# Designing an antibody Fv against an HTH cro/C1-type protein

The target is an HTH cro/C1-type domain-containing protein from Eubacteriales.

Target sequence: METLKHKPYMKLKGKMKENNIIANDLAHLLNISSTAVLQKINGQSDFFLSEATKIVNEYNWKYEIFLN

Starting Fv, numbered sequentially along each chain: VH: QVQLVQSGAEVKKPGASVKVSCKASGYTSTNALVSWVRQAPGQGIEWMGWILPNTGNTNYAQKVQGRVTMTTDRSTSTAYMDLRSLRSDDTAVYYCARGPFGYDDSGIYFDGMEVWGQGTTVTVSS VL: DVVMTQSPLSLPVTLGQPASISCRSSQSLVDSDGYTYLNWFQQRPGQSPRRLIYKVSNRSSGVPDRFSGSGSGTDFTLKISRVEAEDVGFYYCMQSAFKGFTFGGGTKVEIK

In silico complex, binder last:
């Protein structure tokens, strides 16, 4: 059984759905694979601070989207 | 050269709140985050959270989530850490620390806590 | 949470001799930008911490060259080439690669 590093980022998922943003959009923004993005969102790994910052700056969001 | 000066020592009862200030002087950057840590007597350093002064964005350690609020006043170059519902195990020295100014196209340099305040002793006793 | 594990917890050293402190992280600290965000701090008795090393091996301003950092990925080392009396105190590694920063448990350096 895989142990998660964090709970899935449900607020981030909600913001993405609201704005029609999919994993591939974040993959392009961060220059990583869509699979890596999904793993970071779902808690199998985590965003680096630099990556989280790119997301919040790109969409003018707040870091609270990474609260569980 | 940047210096961080914190507010004076506080003695509180359980259930009270404390608000510690951290004033920056000298050259400062709105892109550098302000971190707060604490150190209980005889213990190691525990990270509490950070705030980005230019956006007001915060990130808090899970242990203090829900009890802490970090704010800044950019006009006075002062950061604040407000810790509520104090318990005896919140007794510690509280430090603010600021990372070095760095520039890239993402606008933020997050390499750690280069400049430190002198610390603020908070004692919570019943 | 990224767990930072330091060893040893206590390090008695002889003046003028080398000292070495190990730090391990539970996850790689290598960012997609190619940099590794591992820091070392010194806390002398009764003082605030001060940063010695950032990004594994870069000395902060004013830090003597007897301090050096090395390592990669998850395993890191702080070395003091010749310990001086003023080096007594606690040493902490800290990762700033992820949104939440974490410190190692600390290493007490003392003169025996």
């Amino acid at each position: 059984m895989e142990t998660l590093k964090h709970k899935p980022y449900m607020k981030l998922k909600g913001k993405m759905k609201e704005n029609n943003i999919i994993a591939n959009d974040l993959a392009h923004l961060l220059n990583i694979s869509s699979t890596a993005v999904l793993q970071k969102i779902n808690g199998q790994s985590d965003f680096f601070l630099s990556e989280a910052t790119k997301i919040v700056n790109e969409y003018n969001w707040k870091y609270e989207i990474f609260l569980n | 050269q940047v210096q961080l000066v914190q507010s004076g020592a506080e003695v509180k009862k359980p259930g009270a709140s404390v608000k510690v200030s951290c004033k920056a002087s000298g050259y400062t950057s709105t892109n550098a985050l302000v971190s707060w840590v604490r150190q209980a007597p005889g213990q190691g350093i525990e990270w509490m959270g950070w705030i980005l002064p230019n956006t007001g964005n915060t990130n808090y350690a899970q242990k203090v989530q829900g009890r802490v609020t970090m704010t800044t006043d950019r006009s006075t170059s002062t950061a604040y850490m407000d810790l509520r519902s104090l318990r005896s195990d919140d007794t510690a020295v509280y430090y603010c620390a600021r990372g070095p100014f760095g520039y890239d196209d993402s606008g933020i340099y997050f390499d750690g806590m280069e400049v430190w305040g002198q610390g603020t002793t908070v004692t919570v006793s019943s | 949470d990224v767990v930072m594990t330091q060893s040893p917890l206590s390090l008695p050293v002889t003046l003028g001799q080398p000292a070495s402190i190990s730090c391990r992280s539970s996850q790689s600290l290598v960012d997609s930008d190619g940099y590794t965000y591992l820091n070392w701090f010194q806390q002398r008795p009764g003082q605030s911490p001060r940063r010695l090393i950032y990004k594994v091996s870069n000395r902060s301003s004013g830090v003597p060259d007897r301090f050096s950092g090395s390592g990669s990925g998850t395993d890191f080392t702080l070395k003091i080439s010749r310990v001086e009396a003023e080096d007594v105190g606690f040493y902490y590694c800290m990762q700033s690669a992820f949104k939440g920063f974490t410190f190692g448990g600390g290493t007490k350096v003392e003169i025996k």

Every structure and binding outcome here is computed from models, not measured.

## The light-chain loops and CDR-H3

Does changing light-chain Val30 to Pro and Ala97 to Thr sacrifice binding strength?

Result: Yes, predicted strength falls below that of the starting design, which remains the reference. Val30 in CDR-L1 only grazes target Phe48, while Ala97 in CDR-L3 makes a backbone-to-backbone hydrogen bond with target Leu49. The mutant has no reliable pose, and either change could be responsible.

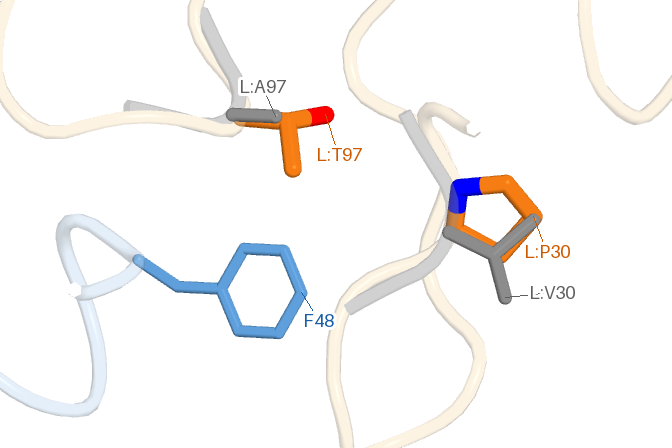
Light-chain Val30 to Pro and Ala97 to Thr near target Phe48, with old side chains gray, new ones orange and target residues blue. The close-ups each come from a single predicted structure, whose polar contacts are dashed; only those that persist from model to model count as bonds in the text.

Does changing light-chain Ser32 to Tyr and Phe101 to Tyr hurt binding?

Result: Yes, predicted binding suffers badly. Ser32 brushes target Phe48 and Glu51, and Phe101 rests against target Leu49. The mutant cannot be placed with confidence, perhaps because of a bulky ring at 32 or a hydroxyl beside the leucine.

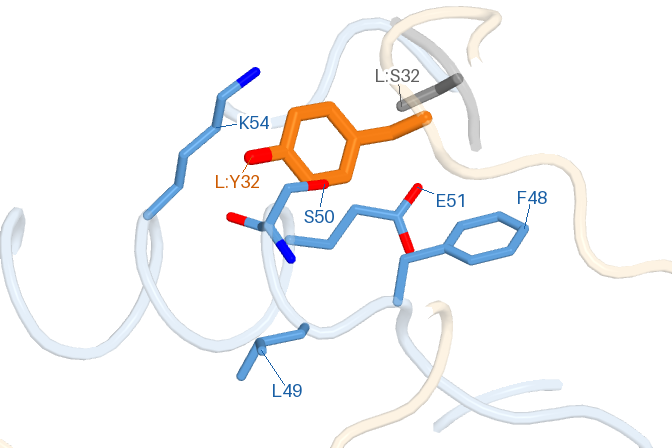
Light-chain Ser32 to Tyr, overlaid on the reference pose, with target Phe48, Ser50 and Glu51.

How does light-chain Ser96 to Arg alter the interaction?

Result: The predicted interaction is greatly diminished. This CDR-L3 serine lies just within reach of target Leu49. Arginine yields no trustworthy pose, suggesting that a long, charged side chain fits poorly near that hydrophobic residue.

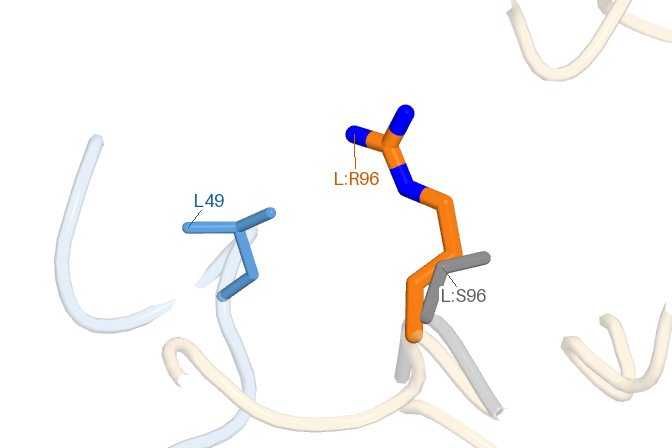
Light-chain Ser96 to Arg, overlaid on the reference pose, with target Leu49.

Could heavy-chain Ile108 to Asp cost the binder some grip?

Result: Yes, the modelled grip loosens sharply. Ile108 in CDR-H3 leans on Thr53 in a target helix. Aspartate leaves the pose uncertain, probably because it trades nonpolar surface for a charge that is costly to bury.

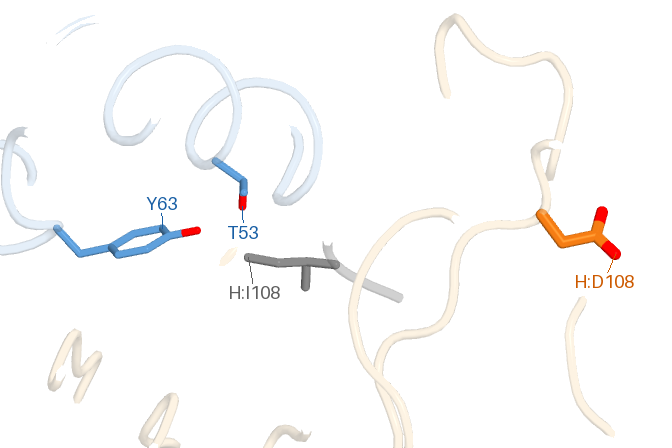
Heavy-chain Ile108 to Asp, overlaid on the reference pose, with target Thr53 and Tyr63.

Would one anticipate light-chain Ala97 to Trp to bind less well than the reference?

Result: Yes, much weaker binding is predicted, with no dependable pose. Alanine's backbone bond to target Leu49 requires a close approach, which tryptophan may obstruct. Both larger residues tried here appear in weaker mutants, though only tryptophan is tested alone.

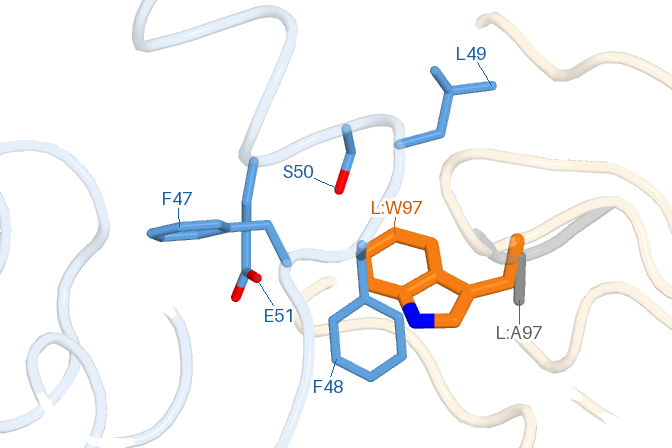
Light-chain Ala97 to Trp, overlaid on the reference pose, with target Phe47 through Glu51.

## CDR-H2 and CDR-L3

Would heavy-chain Asn57 to Leu with light-chain Phe98 to Arg hurt the grip?

Result: Yes, predicted binding weakens greatly, and the pose becomes uncertain. Heavy-chain Asn57 lies against target Lys62 and Tyr63 and hydrogen-bonds to the latter's backbone, which a leucine side chain cannot do. Light-chain Phe98 covers target Asp46 and Phe48, so arginine also removes an aromatic contact. The two effects cannot be separated.

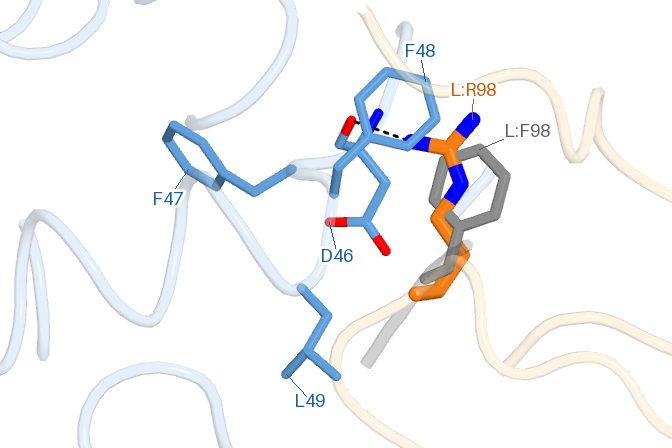
Light-chain Phe98 to Arg with target Asp46 through Leu49.

Does heavy-chain Trp50 to Ser sacrifice binding strength?

Result: Yes, a great deal of predicted strength is lost. The tryptophan in CDR-H2 spans target Leu49 and Tyr63. Serine is presumably too small to cover them, and no convincing pose emerges.

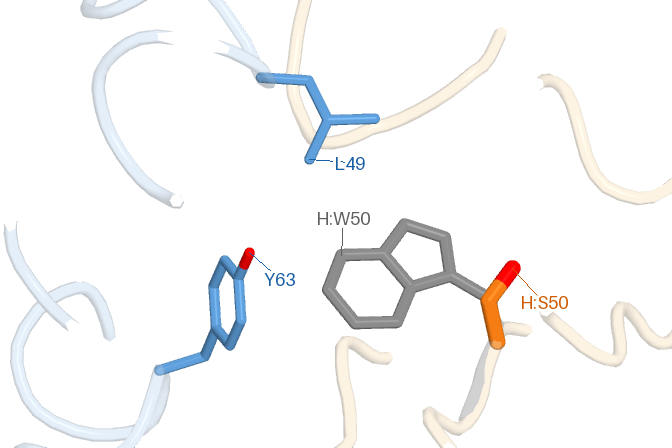
Heavy-chain Trp50 to Ser, overlaid on the reference pose, with target Leu49 and Tyr63.

Does heavy-chain Leu52 to Gly hurt binding?

Result: Yes, predicted binding declines. Leucine sits against target Tyr63, whereas glycine keeps no lasting contact. Light-chain Lys99 also loses its hydrogen bond to target Tyr9 and salt bridge to Asp46, so the leucine may help seat the whole Fv.

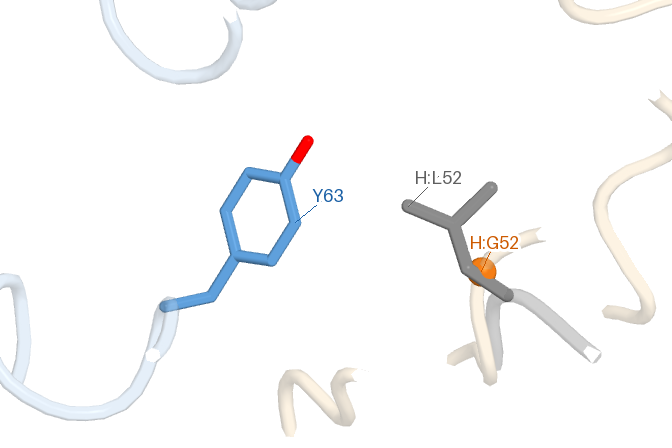
Heavy-chain Leu52 to Gly with target Tyr63.

## CDR-L1 and the heavy-chain loops

How does heavy-chain Ser106 to Ala with light-chain Asp31 to Gly alter the interaction?

Result: The predicted interaction is diminished. The backbone hydrogen bond from Ser106 to target Asn57 disappears. Asp31 lies against target Phe48 and hydrogen-bonds to Ser50, while glycine merely skims Phe48. Light-chain Lys99 loses its salt bridge too. New contacts, including heavy-chain Phe101 with target Leu49, apparently fail to compensate.

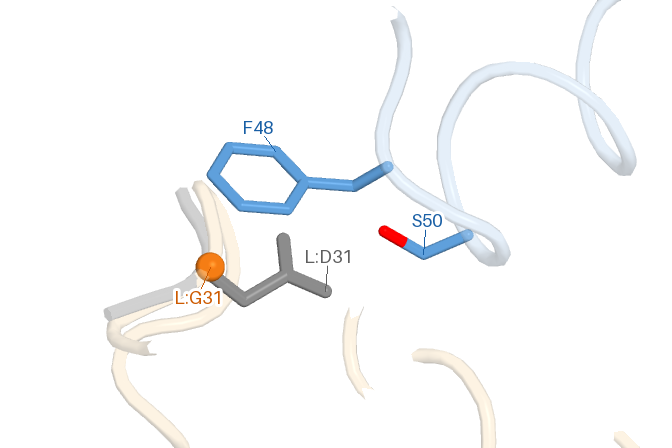
Light-chain Asp31 to Gly with target Phe48 and Ser50.

Could heavy-chain Phe110 to Gln with light-chain Asp31 to Phe cost some grip?

Result: Yes, the modelled grip is far looser, without a reliable pose. Glutamine puts a polar group where Phe110 grazes target Leu49, and phenylalanine at 31 cannot hydrogen-bond to target Ser50. Either could contribute.

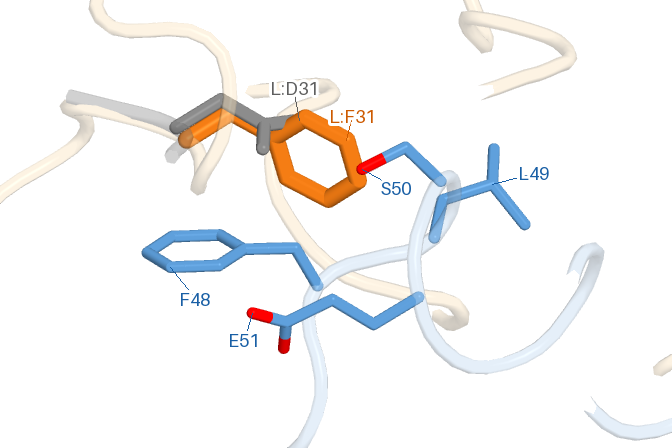
Light-chain Asp31 to Phe, overlaid on the reference pose, with target Phe48 through Glu51.

Would one anticipate light-chain Tyr35 to Asn to bind less well than the reference?

Result: No, better binding is predicted, and this mutant becomes the reference. Neither residue at this CDR-L1 position touches the target consistently, but heavy-chain Phe101 now meets target Leu49. The smaller side chain may act indirectly, letting CDR-H3 settle closer.

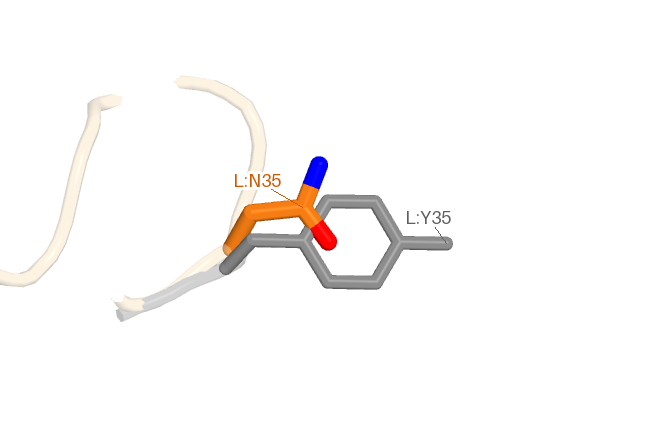
Light-chain Tyr35 to Asn, with no target residue close enough to draw.

Would heavy-chain Phe110 to Tyr hurt the grip?

Result: No, predicted binding holds about steady, and the reference stays. Phe110 now rests on target Leu49, which tyrosine only brushes. Heavy-chain Tyr103 gains contact with target Asn57, possibly offsetting that loss.

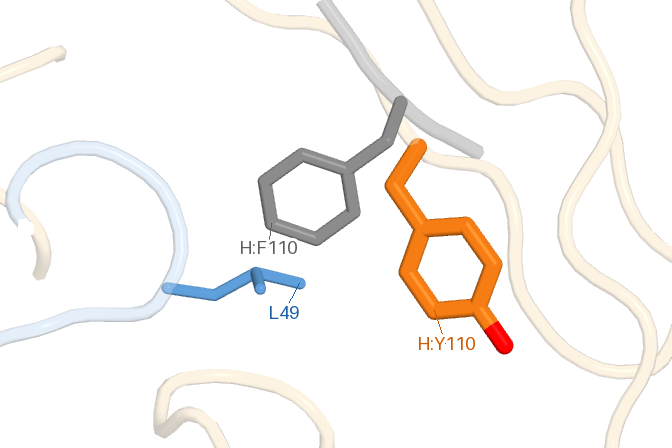
Heavy-chain Phe110 to Tyr with target Leu49.

Does changing heavy-chain Tyr103 to Phe and Ile108 to Gln sacrifice binding strength?

Result: Yes, predicted strength drops. The ring at 103 moves from target Lys54 to Leu49 and Thr53, and heavy-chain Phe101 loses its hold on those two. Glutamine gives up isoleucine's contacts with target Ser50 and Thr53, and heavy-chain Asn57 loses its hydrogen bond. As with aspartate, a polar residue at 108 seems unsuitable, although this pair cannot establish that.

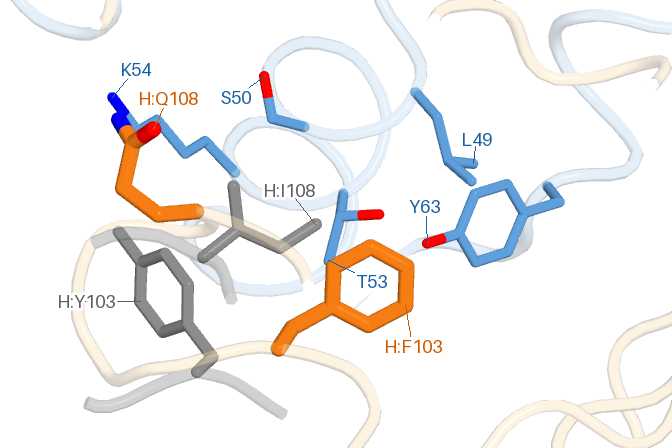
Heavy-chain Tyr103 to Phe and Ile108 to Gln, with the old binder overlaid on the new pose, beside target Leu49, Ser50, Thr53 and Lys54.

Does heavy-chain Asn31 to Asp hurt binding?

Result: Yes, predicted binding is weaker. This CDR-H1 position has no stable target contact with either residue, yet heavy-chain Phe101 comes away from target Leu49 and Thr53. The contacts do not show how the added charge causes this.

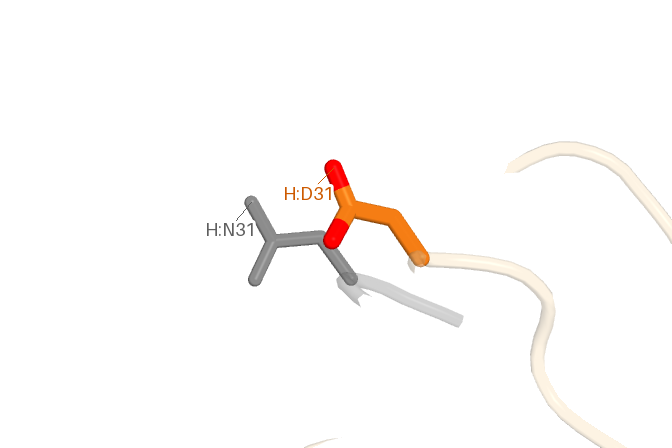
Heavy-chain Asn31 to Asp, with no target residue close enough to draw.

How does light-chain Asp31 to Leu alter the interaction?

Result: The predicted interaction is greatly diminished, and the pose is uncertain. Leucine resembles aspartate in size and could still meet target Phe48, but cannot hydrogen-bond to Ser50. Glycine and phenylalanine share that limitation, suggesting that the bond matters.

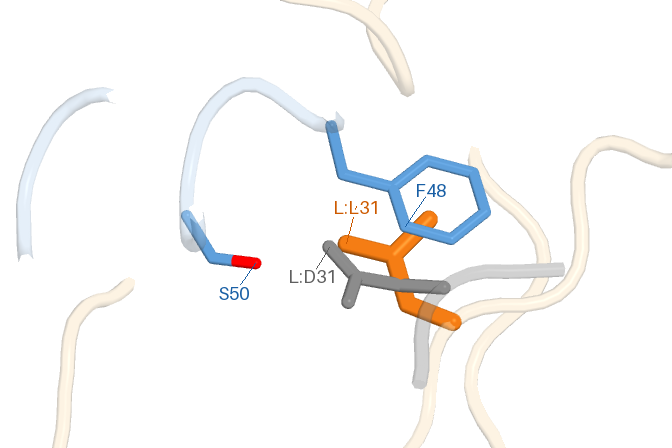
Light-chain Asp31 to Leu with target Phe48 and Ser50.

Could heavy-chain Trp50 to Gly cost the binder some grip?

Result: Yes, the modelled grip loosens severely. Glycine leaves no side chain to cover target Leu49 and Tyr63 and, like serine, gives no credible pose. The broad ring appears to be an anchor.

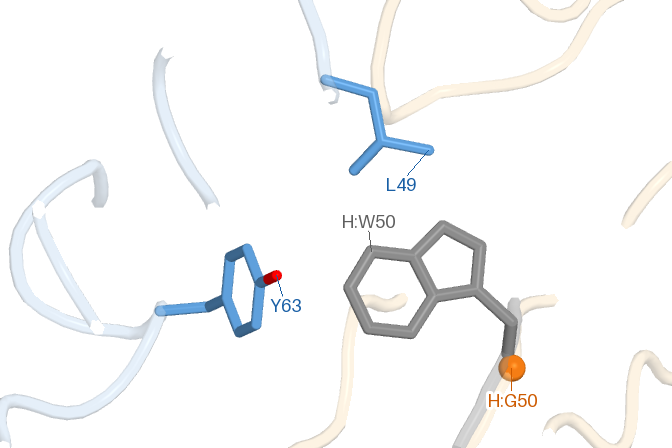
Heavy-chain Trp50 to Gly, overlaid on the reference pose, with target Leu49 and Tyr63.

## CDR-H3 and CDR-L3

Would one anticipate heavy-chain Phe101 to Val with light-chain Lys99 to Leu to bind less well than the reference?

Result: No, better binding is predicted, and both changes enter the reference. Valine loses phenylalanine's contacts with target Leu49 and Thr53, and heavy-chain Ile108 leaves target Ser50. Lys99 touches target Phe66 and bonds to Tyr9 and Asp46. Leucine gives up those polar bonds but nestles among target Leu49, Ala52, Tyr63 and Phe66, a largely nonpolar pocket that plausibly suits it better.

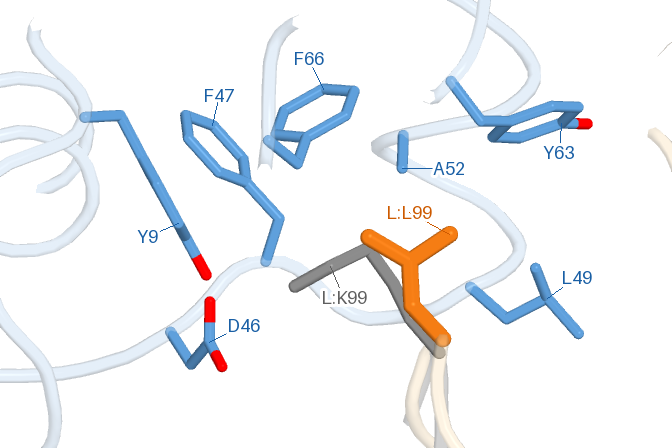
Light-chain Lys99 to Leu with target Tyr9, Asp46, Leu49, Ala52, Tyr63 and Phe66.

Would heavy-chain Val101 to Phe hurt the grip?

Result: No, predicted binding improves, and the change is kept. The restored ring reaches target Leu49 and Thr53, which valine does not, and heavy-chain Ile108 regains target Ser50, although light-chain Leu99 loses contact with Leu49. This reversal separates the previous pair: the gain comes from Leu99, and valine is a handicap.

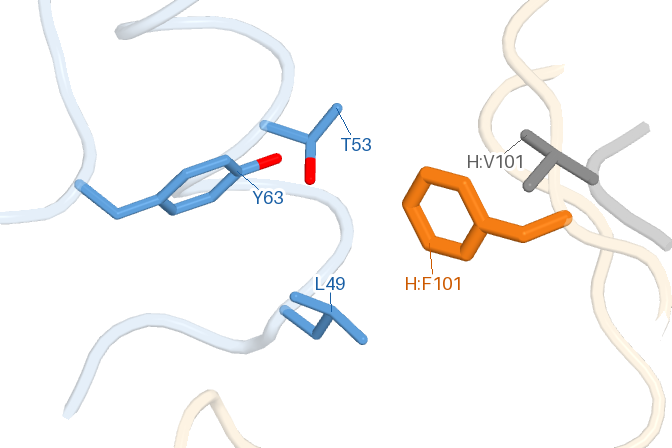
Heavy-chain Val101 to Phe with target Leu49, Thr53 and Tyr63.

## What the target wants

That mutant is the best overall, differing from the start by light-chain Tyr35 to Asn and Lys99 to Leu. It is predicted to bind far better than the start, with moderate confidence in the modelled interface.

Final sequence: VH: QVQLVQSGAEVKKPGASVKVSCKASGYTSTNALVSWVRQAPGQGIEWMGWILPNTGNTNYAQKVQGRVTMTTDRSTSTAYMDLRSLRSDDTAVYYCARGPFGYDDSGIYFDGMEVWGQGTTVTVSS VL: DVVMTQSPLSLPVTLGQPASISCRSSQSLVDSDGNTYLNWFQQRPGQSPRRLIYKVSNRSSGVPDRFSGSGSGTDFTLKISRVEAEDVGFYYCMQSAFLGFTFGGGTKVEIK

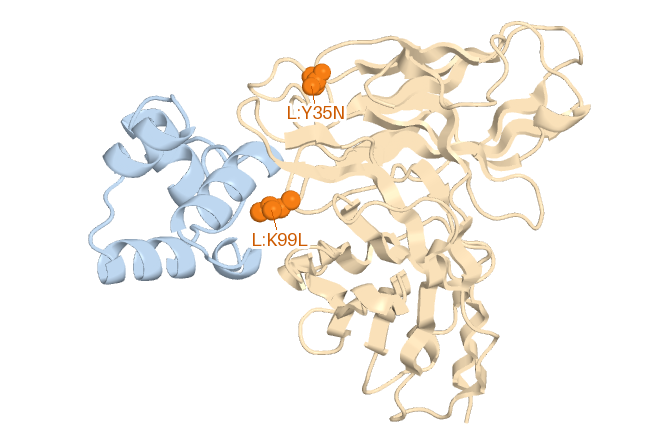
The final complex, with the target pale blue, the binder pale orange and side chains that differ from the start as orange spheres.

The predictions favor hydrophobic coverage of target Leu49, Thr53, Tyr63 and Phe66. On the heavy chain, that means large aromatics at Trp50 and Phe101, aliphatic side chains at Leu52 and Ile108, and Phe or Tyr at 110. On the light chain, they favor leucine over lysine at 99, even at the cost of a salt bridge, and asparagine over tyrosine at 35. Light-chain Phe98 and Phe101 also line the interface, though neither is tested alone.

The best model keeps three hydrogen bonds: light-chain Asp31 to target Ser50, the light-chain Ala97 backbone to target Leu49, and heavy-chain Asn57 to the target Tyr63 backbone. The predictions disfavor shrinking the heavy-chain anchors, placing aspartate at heavy-chain 31 or 108, making light-chain 31 nonpolar, and crowding light-chain 96 or 97 with large side chains.